# Side-chain choices for a minibinder against a Lachnospiraceae phosphotyrosine protein phosphatase

This site on a Lachnospiraceae phosphotyrosine protein phosphatase mixes leucine, valine and methionine with charged and polar side chains. A binder has to cover the nonpolar surface without cutting the neighbouring charges off from water or hydrogen-bond partners. All structures here are predicted, and every effect on binding is computed from them rather than measured.

Target sequence: MNNINRVIFASGSGTSRAPMATAIFHAIPHSRPIICEARGLIVQFPEPLNQKADAVLISNGIELKDYSSKQLQDTDFSENTLVITMEEAGLRKILSEYSNATEENTRLLNELVGDELEVMDPYGGSVQTYGLCYEVLKVSIEKLIKLLEA

Starting minibinder, 74 residues: GLKDSFTDEEWEEGLKDAKESYKEMTLQEKKSFAFLYNFHLGKNYDFDELSPEEQEGVVVYAFIFVFYYYPKFQ

The binder's second helix presents Gln28, Glu29, Ser32, Phe33, Phe35, Leu36 and Phe39 to a target helix and an adjacent loop. Its third helix adds Phe63, Val66, Phe67 and Tyr70, against target Gln128 and Glu135. Each candidate is made from, and compared with, the best design so far, called the working design. Substitutions always refer to the binder.

## The middle of helix 2 and the face of helix 3

The first candidate, K31R/F35D, is predicted to be very harmful, and the complex has no reliable arrangement. Binder Lys31 only grazes target Leu117, whereas Phe35 lies against target Asp115, Leu117, Val136 and Val139. Aspartate would put a negative charge beside Asp115 and leave nonpolar surface uncovered. That is a likely cause, although the two substitutions are not separated.

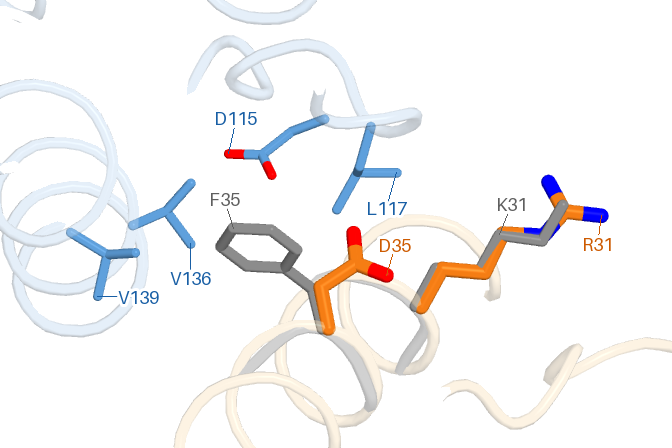
K31R/F35D laid onto the earlier pose near target Asp115, Leu117, Val136 and Val139, with old side chains gray, new ones orange and target residues blue. These views use one predicted model apiece and draw its polar contacts as dashes; some don't hold up in repeat predictions, and the text doesn't count them.

With Y70L, the modelled interaction gets stronger. Tyrosine at this helix 3 position rests on target Glu135, while leucine hardly reaches it. Less bulk beside the carboxylate may help, but the contacts alone do not explain the gain. Y70L enters the working design.

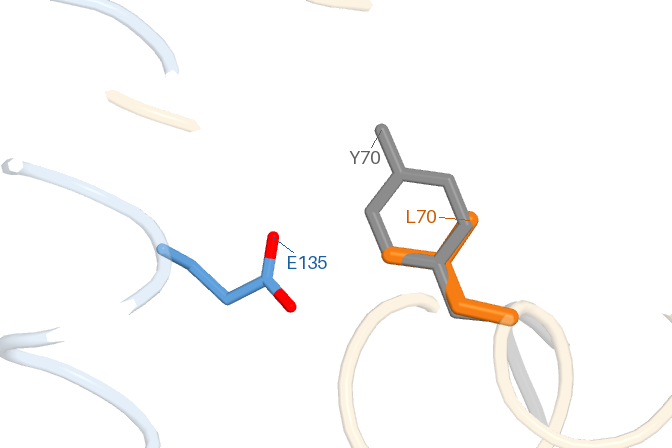
Y70L beside target Glu135.

L36M is predicted to be very harmful. Binder Leu36 sits midway along helix 2 against target Glu135 and Val136, and with methionine the binder can no longer be placed confidently. Both residues are hydrophobic and similar in size, so leucine's branched shape probably matters.

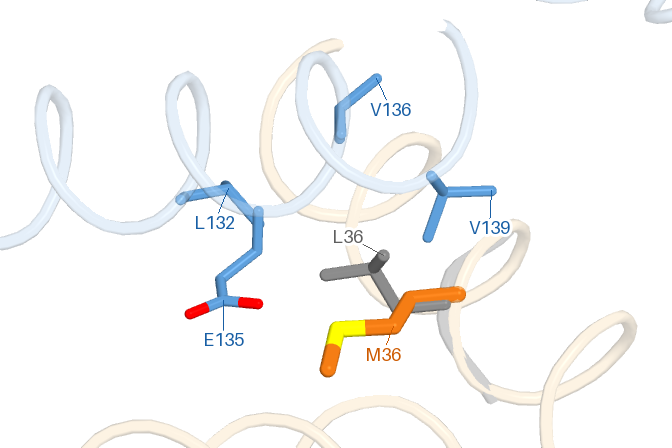
L36M laid onto the earlier pose, with target Leu132, Glu135, Val136 and Val139.

F67T weakens the modelled interaction. The helix 3 phenylalanine covers target Gln128 and Gly131, whereas threonine only brushes Gln128. Binder Val66 also loses its contact with target Glu135, suggesting that the short, branched replacement changes how this helix settles.

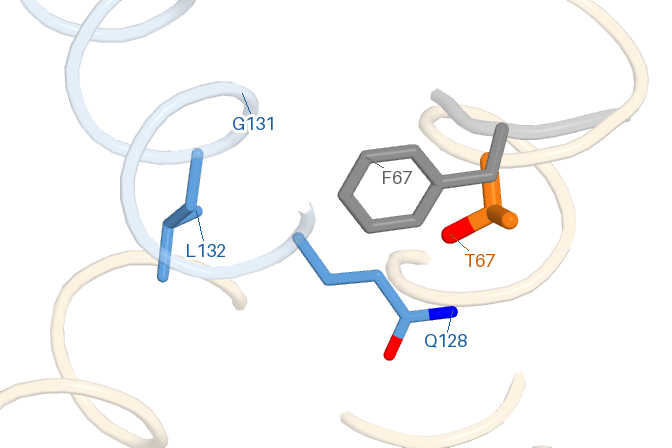
F67T near target Gln128, Gly131 and Leu132.

## The binder's tail and the target's loop

Q74S is predicted to be harmless, with essentially no change. The binder's terminal glutamine forms a hydrogen bond to target Asn60, while serine keeps no consistent contact. That bond seems to add little, as is common where water competes for exposed groups. The working design keeps Gln74.

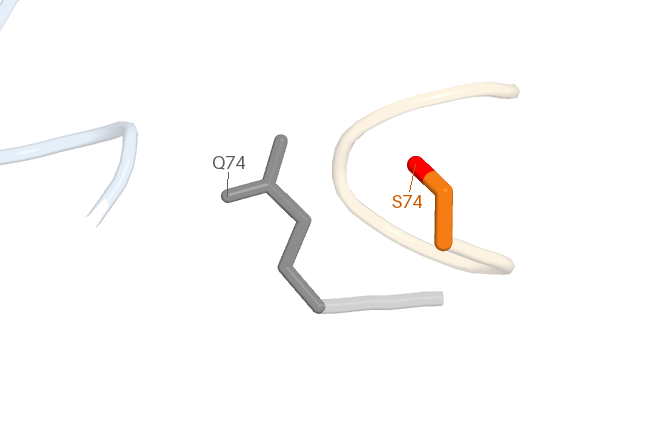
Q74S with the old binder laid onto the new pose and no target residue near enough to draw.

For F35L, the modelled interaction gets weaker. Leucine still touches target Asp115 but loses Leu117, Val136 and Val139. Hydrophobicity alone appears insufficient here: the broad phenyl ring spans the gap between the target's loop and helix, and the smaller side chain does not.

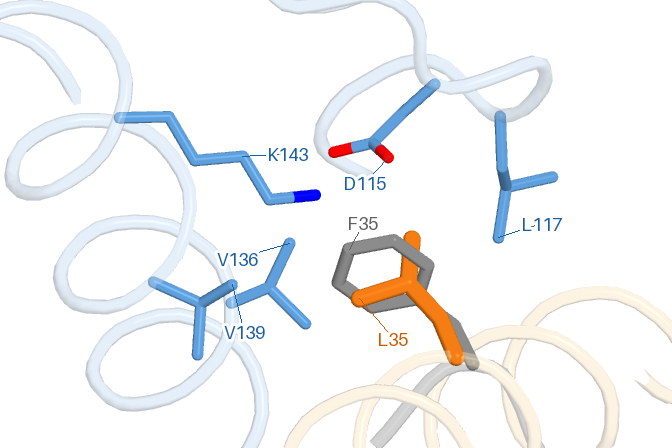
F35L among target Asp115, Leu117, Val136, Val139 and Lys143.

Q28I/E29Y, near the start of helix 2, is predicted to be harmful. Binder position 28 shifts from target Met120 to Leu117. Tyr29 keeps contact with target Met120 and Leu132 but merely rests against Thr129, where glutamate makes a hydrogen bond. Binder Lys31 replaces Phe35 against target Leu117, and binder Phe63 leaves target Gln128. The missing bond or the rearranged packing could be responsible, and neither substitution is isolated.

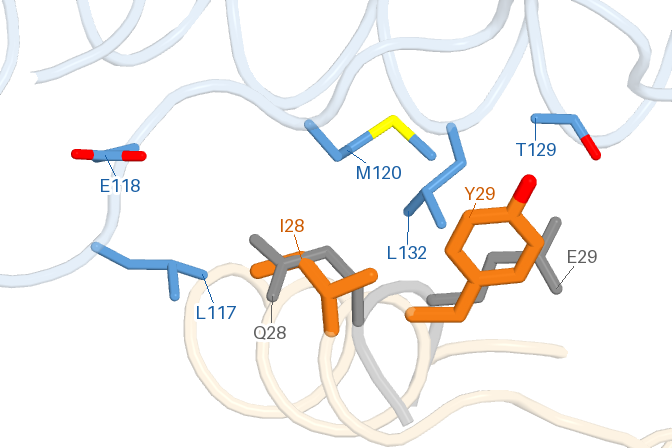
Q28I/E29Y with target Leu117, Met120, Thr129 and Leu132.

## Along the target helix

F67N is predicted to be very harmful. In place of a complex with the binder's ring over target Gln128 and Gly131, the prediction gives no dependable placement. In this working design, a small polar amide apparently cannot replace the ring's packing.

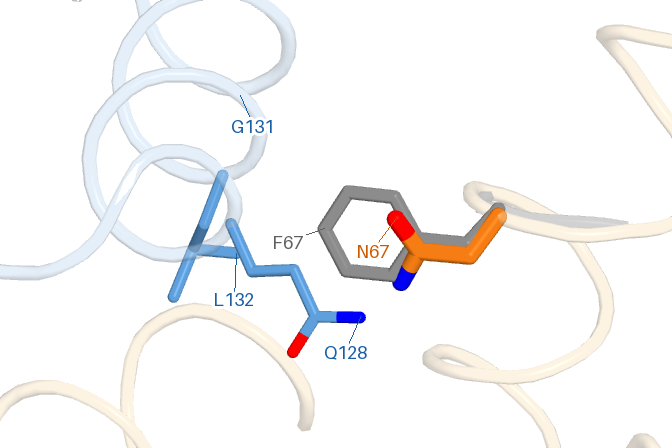
F67N laid onto the earlier pose beside target Gln128, Gly131 and Leu132.

F35K makes the modelled interaction much weaker, and the binder's position becomes uncertain. Lysine could in principle pair with target Asp115, but phenylalanine also covers target Leu117, Val136 and Val139. Candidates with either charge here fare badly, which suggests that nonpolar coverage matters more than a possible salt bridge.

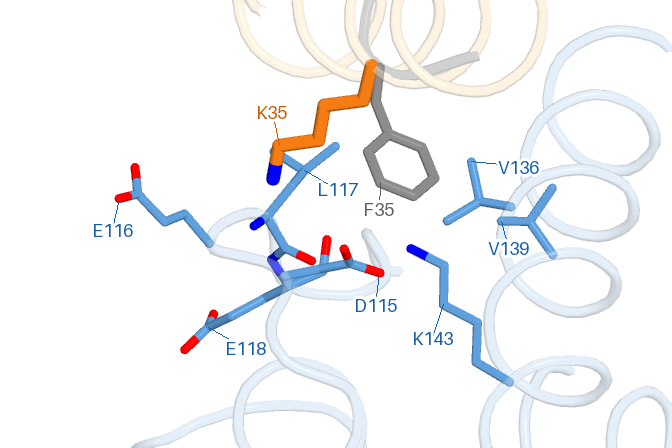
F35K laid onto the earlier pose near target Asp115, Leu117, Val136 and Val139.

The next candidate, L36F, is predicted to be very harmful. Leucine fits against target Glu135 and Val136, while phenylalanine yields no trustworthy complex. Together with the methionine result, this points to a space with strict shape requirements, where extra hydrophobic bulk is of no use.

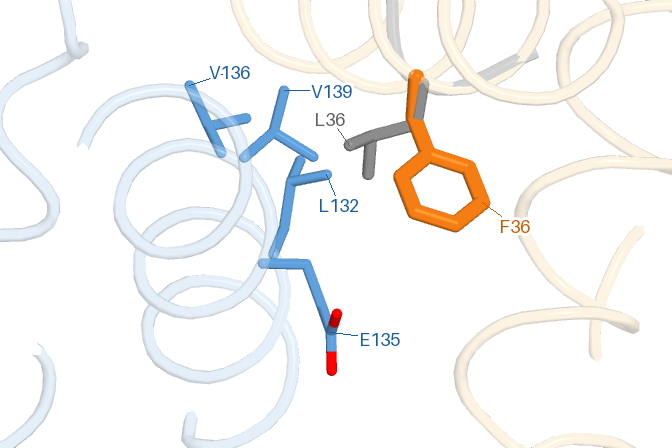
L36F laid onto the earlier pose, facing target Leu132, Glu135, Val136 and Val139.

## The ends of the interface

With Q28R/S32I, the modelled interaction gets much weaker and no convincing binding position emerges. Binder Gln28 normally touches target Met120, and binder Ser32 touches target Leu132. Isoleucine may crowd a close approach between the helices, or arginine may sit poorly by the methionine; this pair cannot distinguish the two.

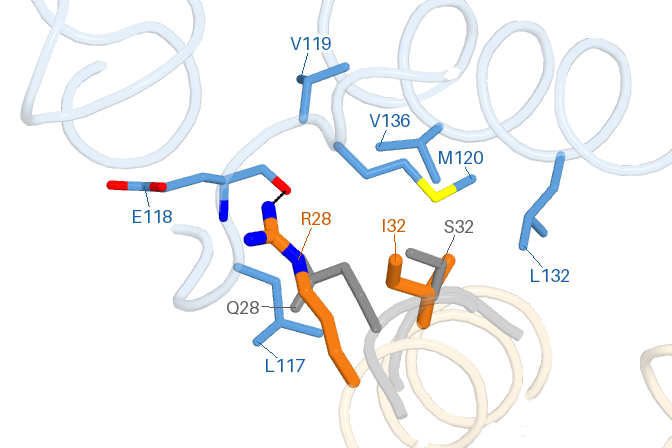
Q28R/S32I near target Leu117, Met120, Leu132 and Val136.

Q74L is predicted to be harmful. The binder's last residue trades its hydrogen bond to target Asn60 for simple packing. Since serine loses the same bond without cost, the likelier problem is a hydrophobic side chain at an exposed, polar spot.

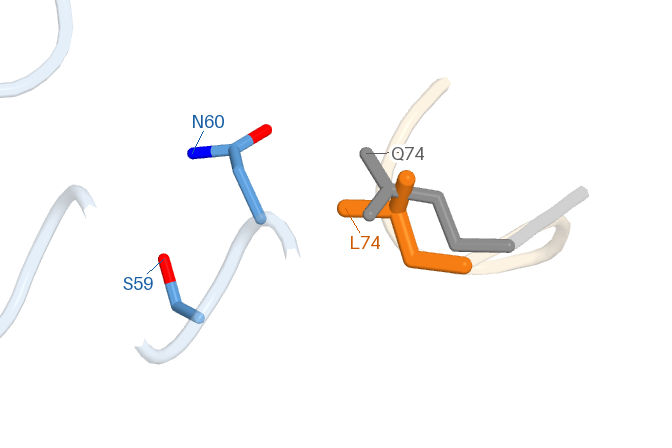
Q74L beside target Ser59 and Asn60.

F39Y strengthens the modelled interaction. The ring, at the far end of helix 2, stays against target Val139 and Lys143 and gains a hydrogen bond to target Glu142. Tyrosine plausibly suits this boundary because it adds a polar tip while preserving the packing. The working design now carries Y70L and F39Y.

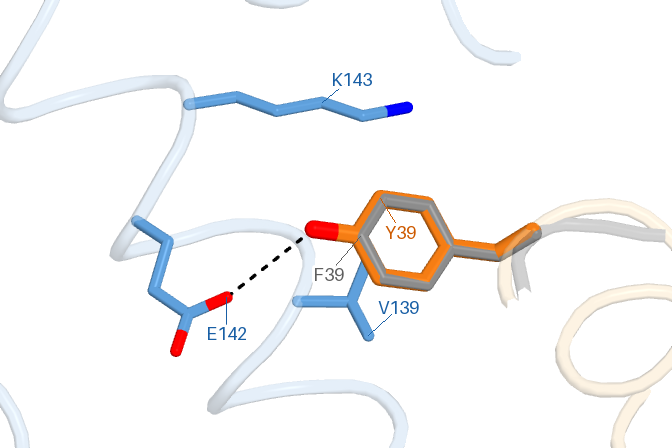
F39Y with target Val139, Glu142 and Lys143.

At the same position, Y39W is predicted to be very harmful. Tryptophan still contacts target Val139 and Lys143 but makes no bond to Glu142. Phenylalanine also lacks that bond and is tolerated, so the larger ring's shape probably contributes to the loss.

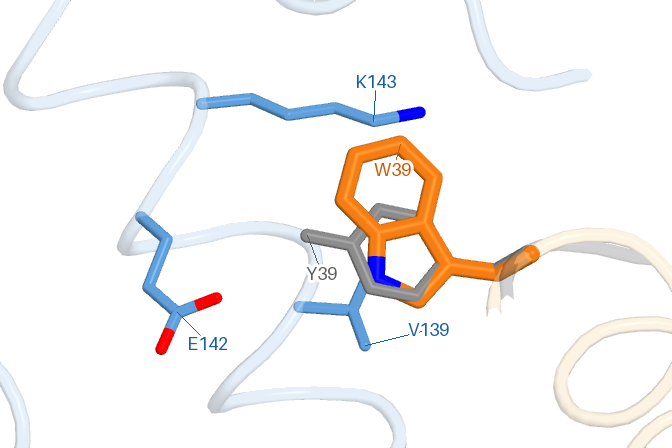
Y39W against target Val139, Glu142 and Lys143.

## Around target Gln128 and Leu132

H40N/F67E leaves the modelled interaction much weaker. Binder His40 only skims target Val139, and asparagine has no stable contact there. Glu67 still meets target Gln128, as phenylalanine does. These small contact changes do not explain so large a loss; partly burying a new charge is one possibility, but either substitution could contribute.

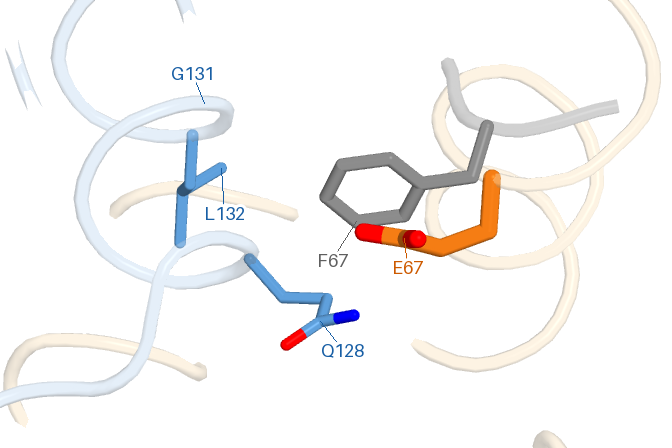
F67E near target Gln128, Gly131 and Leu132.

S32W is predicted to be harmful. Serine touches only target Leu132, while tryptophan reaches target Val119, Met120, Leu132, Cys133 and Val136 and hydrogen-bonds to the backbone of Glu118. Meanwhile, binder Glu29 loses target Met120 and binder Phe35 loses target Leu117. The large ring seems to gain its contacts by displacing useful ones nearby.

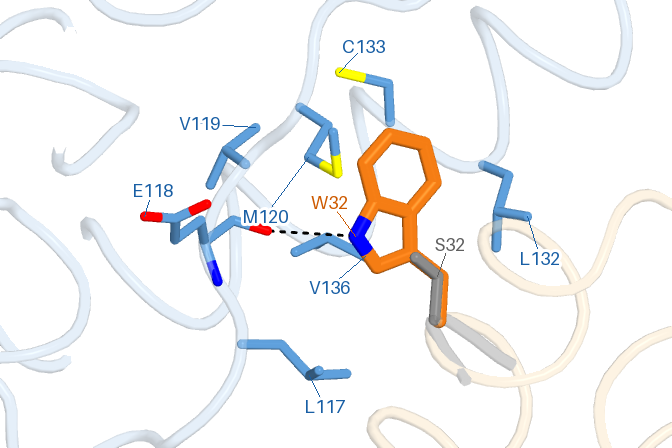
S32W among target Glu118, Val119, Met120, Leu132, Cys133 and Val136.

F33Y/F67N is predicted to be helpful. Binder Tyr33 stays on target Leu132, and binder Asn67 stays on target Gln128. Binder Leu70 now settles against target Glu135, while Tyr39 loses its bond to target Glu142. F67N alone is very harmful in the earlier prediction, so its effect depends on context. Tyr33 may compensate, but F39Y is also new since that candidate, and F33Y is never tested alone. Both substitutions join the working design.

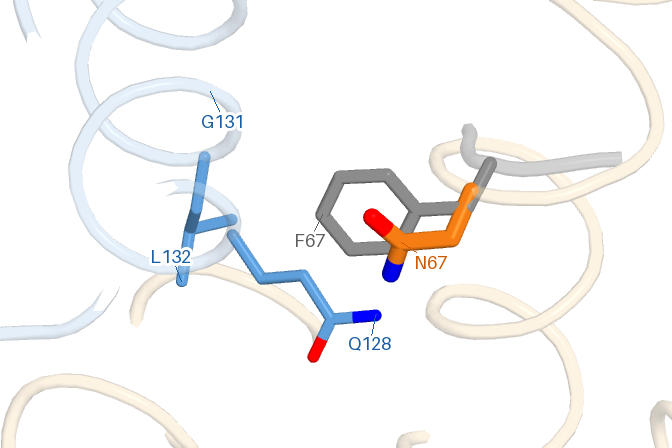
F67N with target Gln128, Gly131 and Leu132.

With S32Q/L36V, the modelled interaction gets much weaker. Binder Gln32 extends beyond target Leu132 to Leu117, Met120 and Val136 and bonds to the Glu118 backbone. Val36, shorter than leucine, only grazes target Leu132, Glu135 and Val136. Binder Tyr39 regains its bond to target Glu142, but binder Glu29 loses target Leu132. Crowding at position 32 and loose packing at 36 may both contribute.

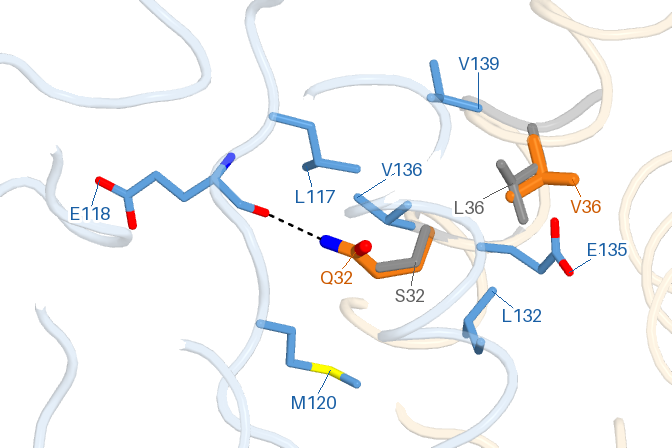
S32Q/L36V near target Leu117, Glu118, Met120, Leu132, Glu135 and Val136.

## The whole interface

The best design in the series carries F33Y/F39Y/F67N/Y70L. Its modelled interaction is much stronger than that of the start, and its interface is predicted with confidence.

Final sequence: GLKDSFTDEEWEEGLKDAKESYKEMTLQEKKSYAFLYNYHLGKNYDFDELSPEEQEGVVVYAFIFVNYYLPKFQ

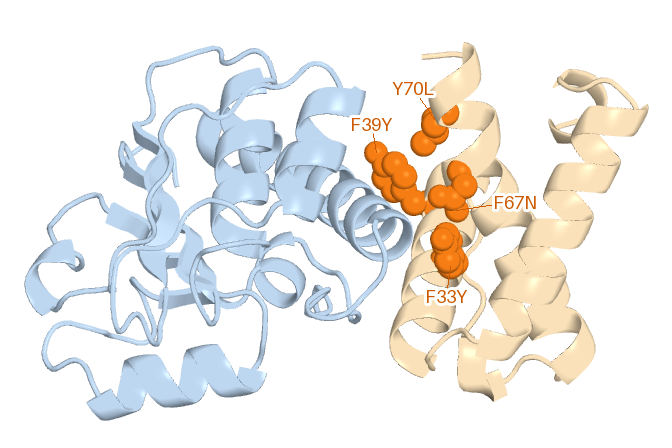
The final complex, with the target pale blue, the binder pale orange and side chains that differ from the start as orange spheres.

The predictions favor a closely fitted hydrophobic centre on binder helix 2. Phe35 bridges target Leu117, Val136 and Val139, and Leu36 fits against target Glu135 and Val136; every candidate that changes either is worse. Binder position 39 favors a single aromatic ring over target Val139 and Lys143, preferably tyrosine, although its bond to Glu142 is absent from the final model. Near target Met120 and Leu132, the favored set is binder Gln28, a small Ser32, an aromatic residue at 33, and Glu29 hydrogen-bonded to target Thr129.

Helix 3 allows more change. Leucine is preferred to tyrosine at binder position 70, while Phe63 and position 67 cover target Gln128. Asparagine at 67 is favored only in the design that also has Tyr33 and Tyr39.

The predictions argue against a charged or smaller side chain at binder position 35, a reshaped one at 36, added bulk at 32, tryptophan at 39 and leucine at the C-terminus. They favor preserving the central fit over adding contacts that disturb it.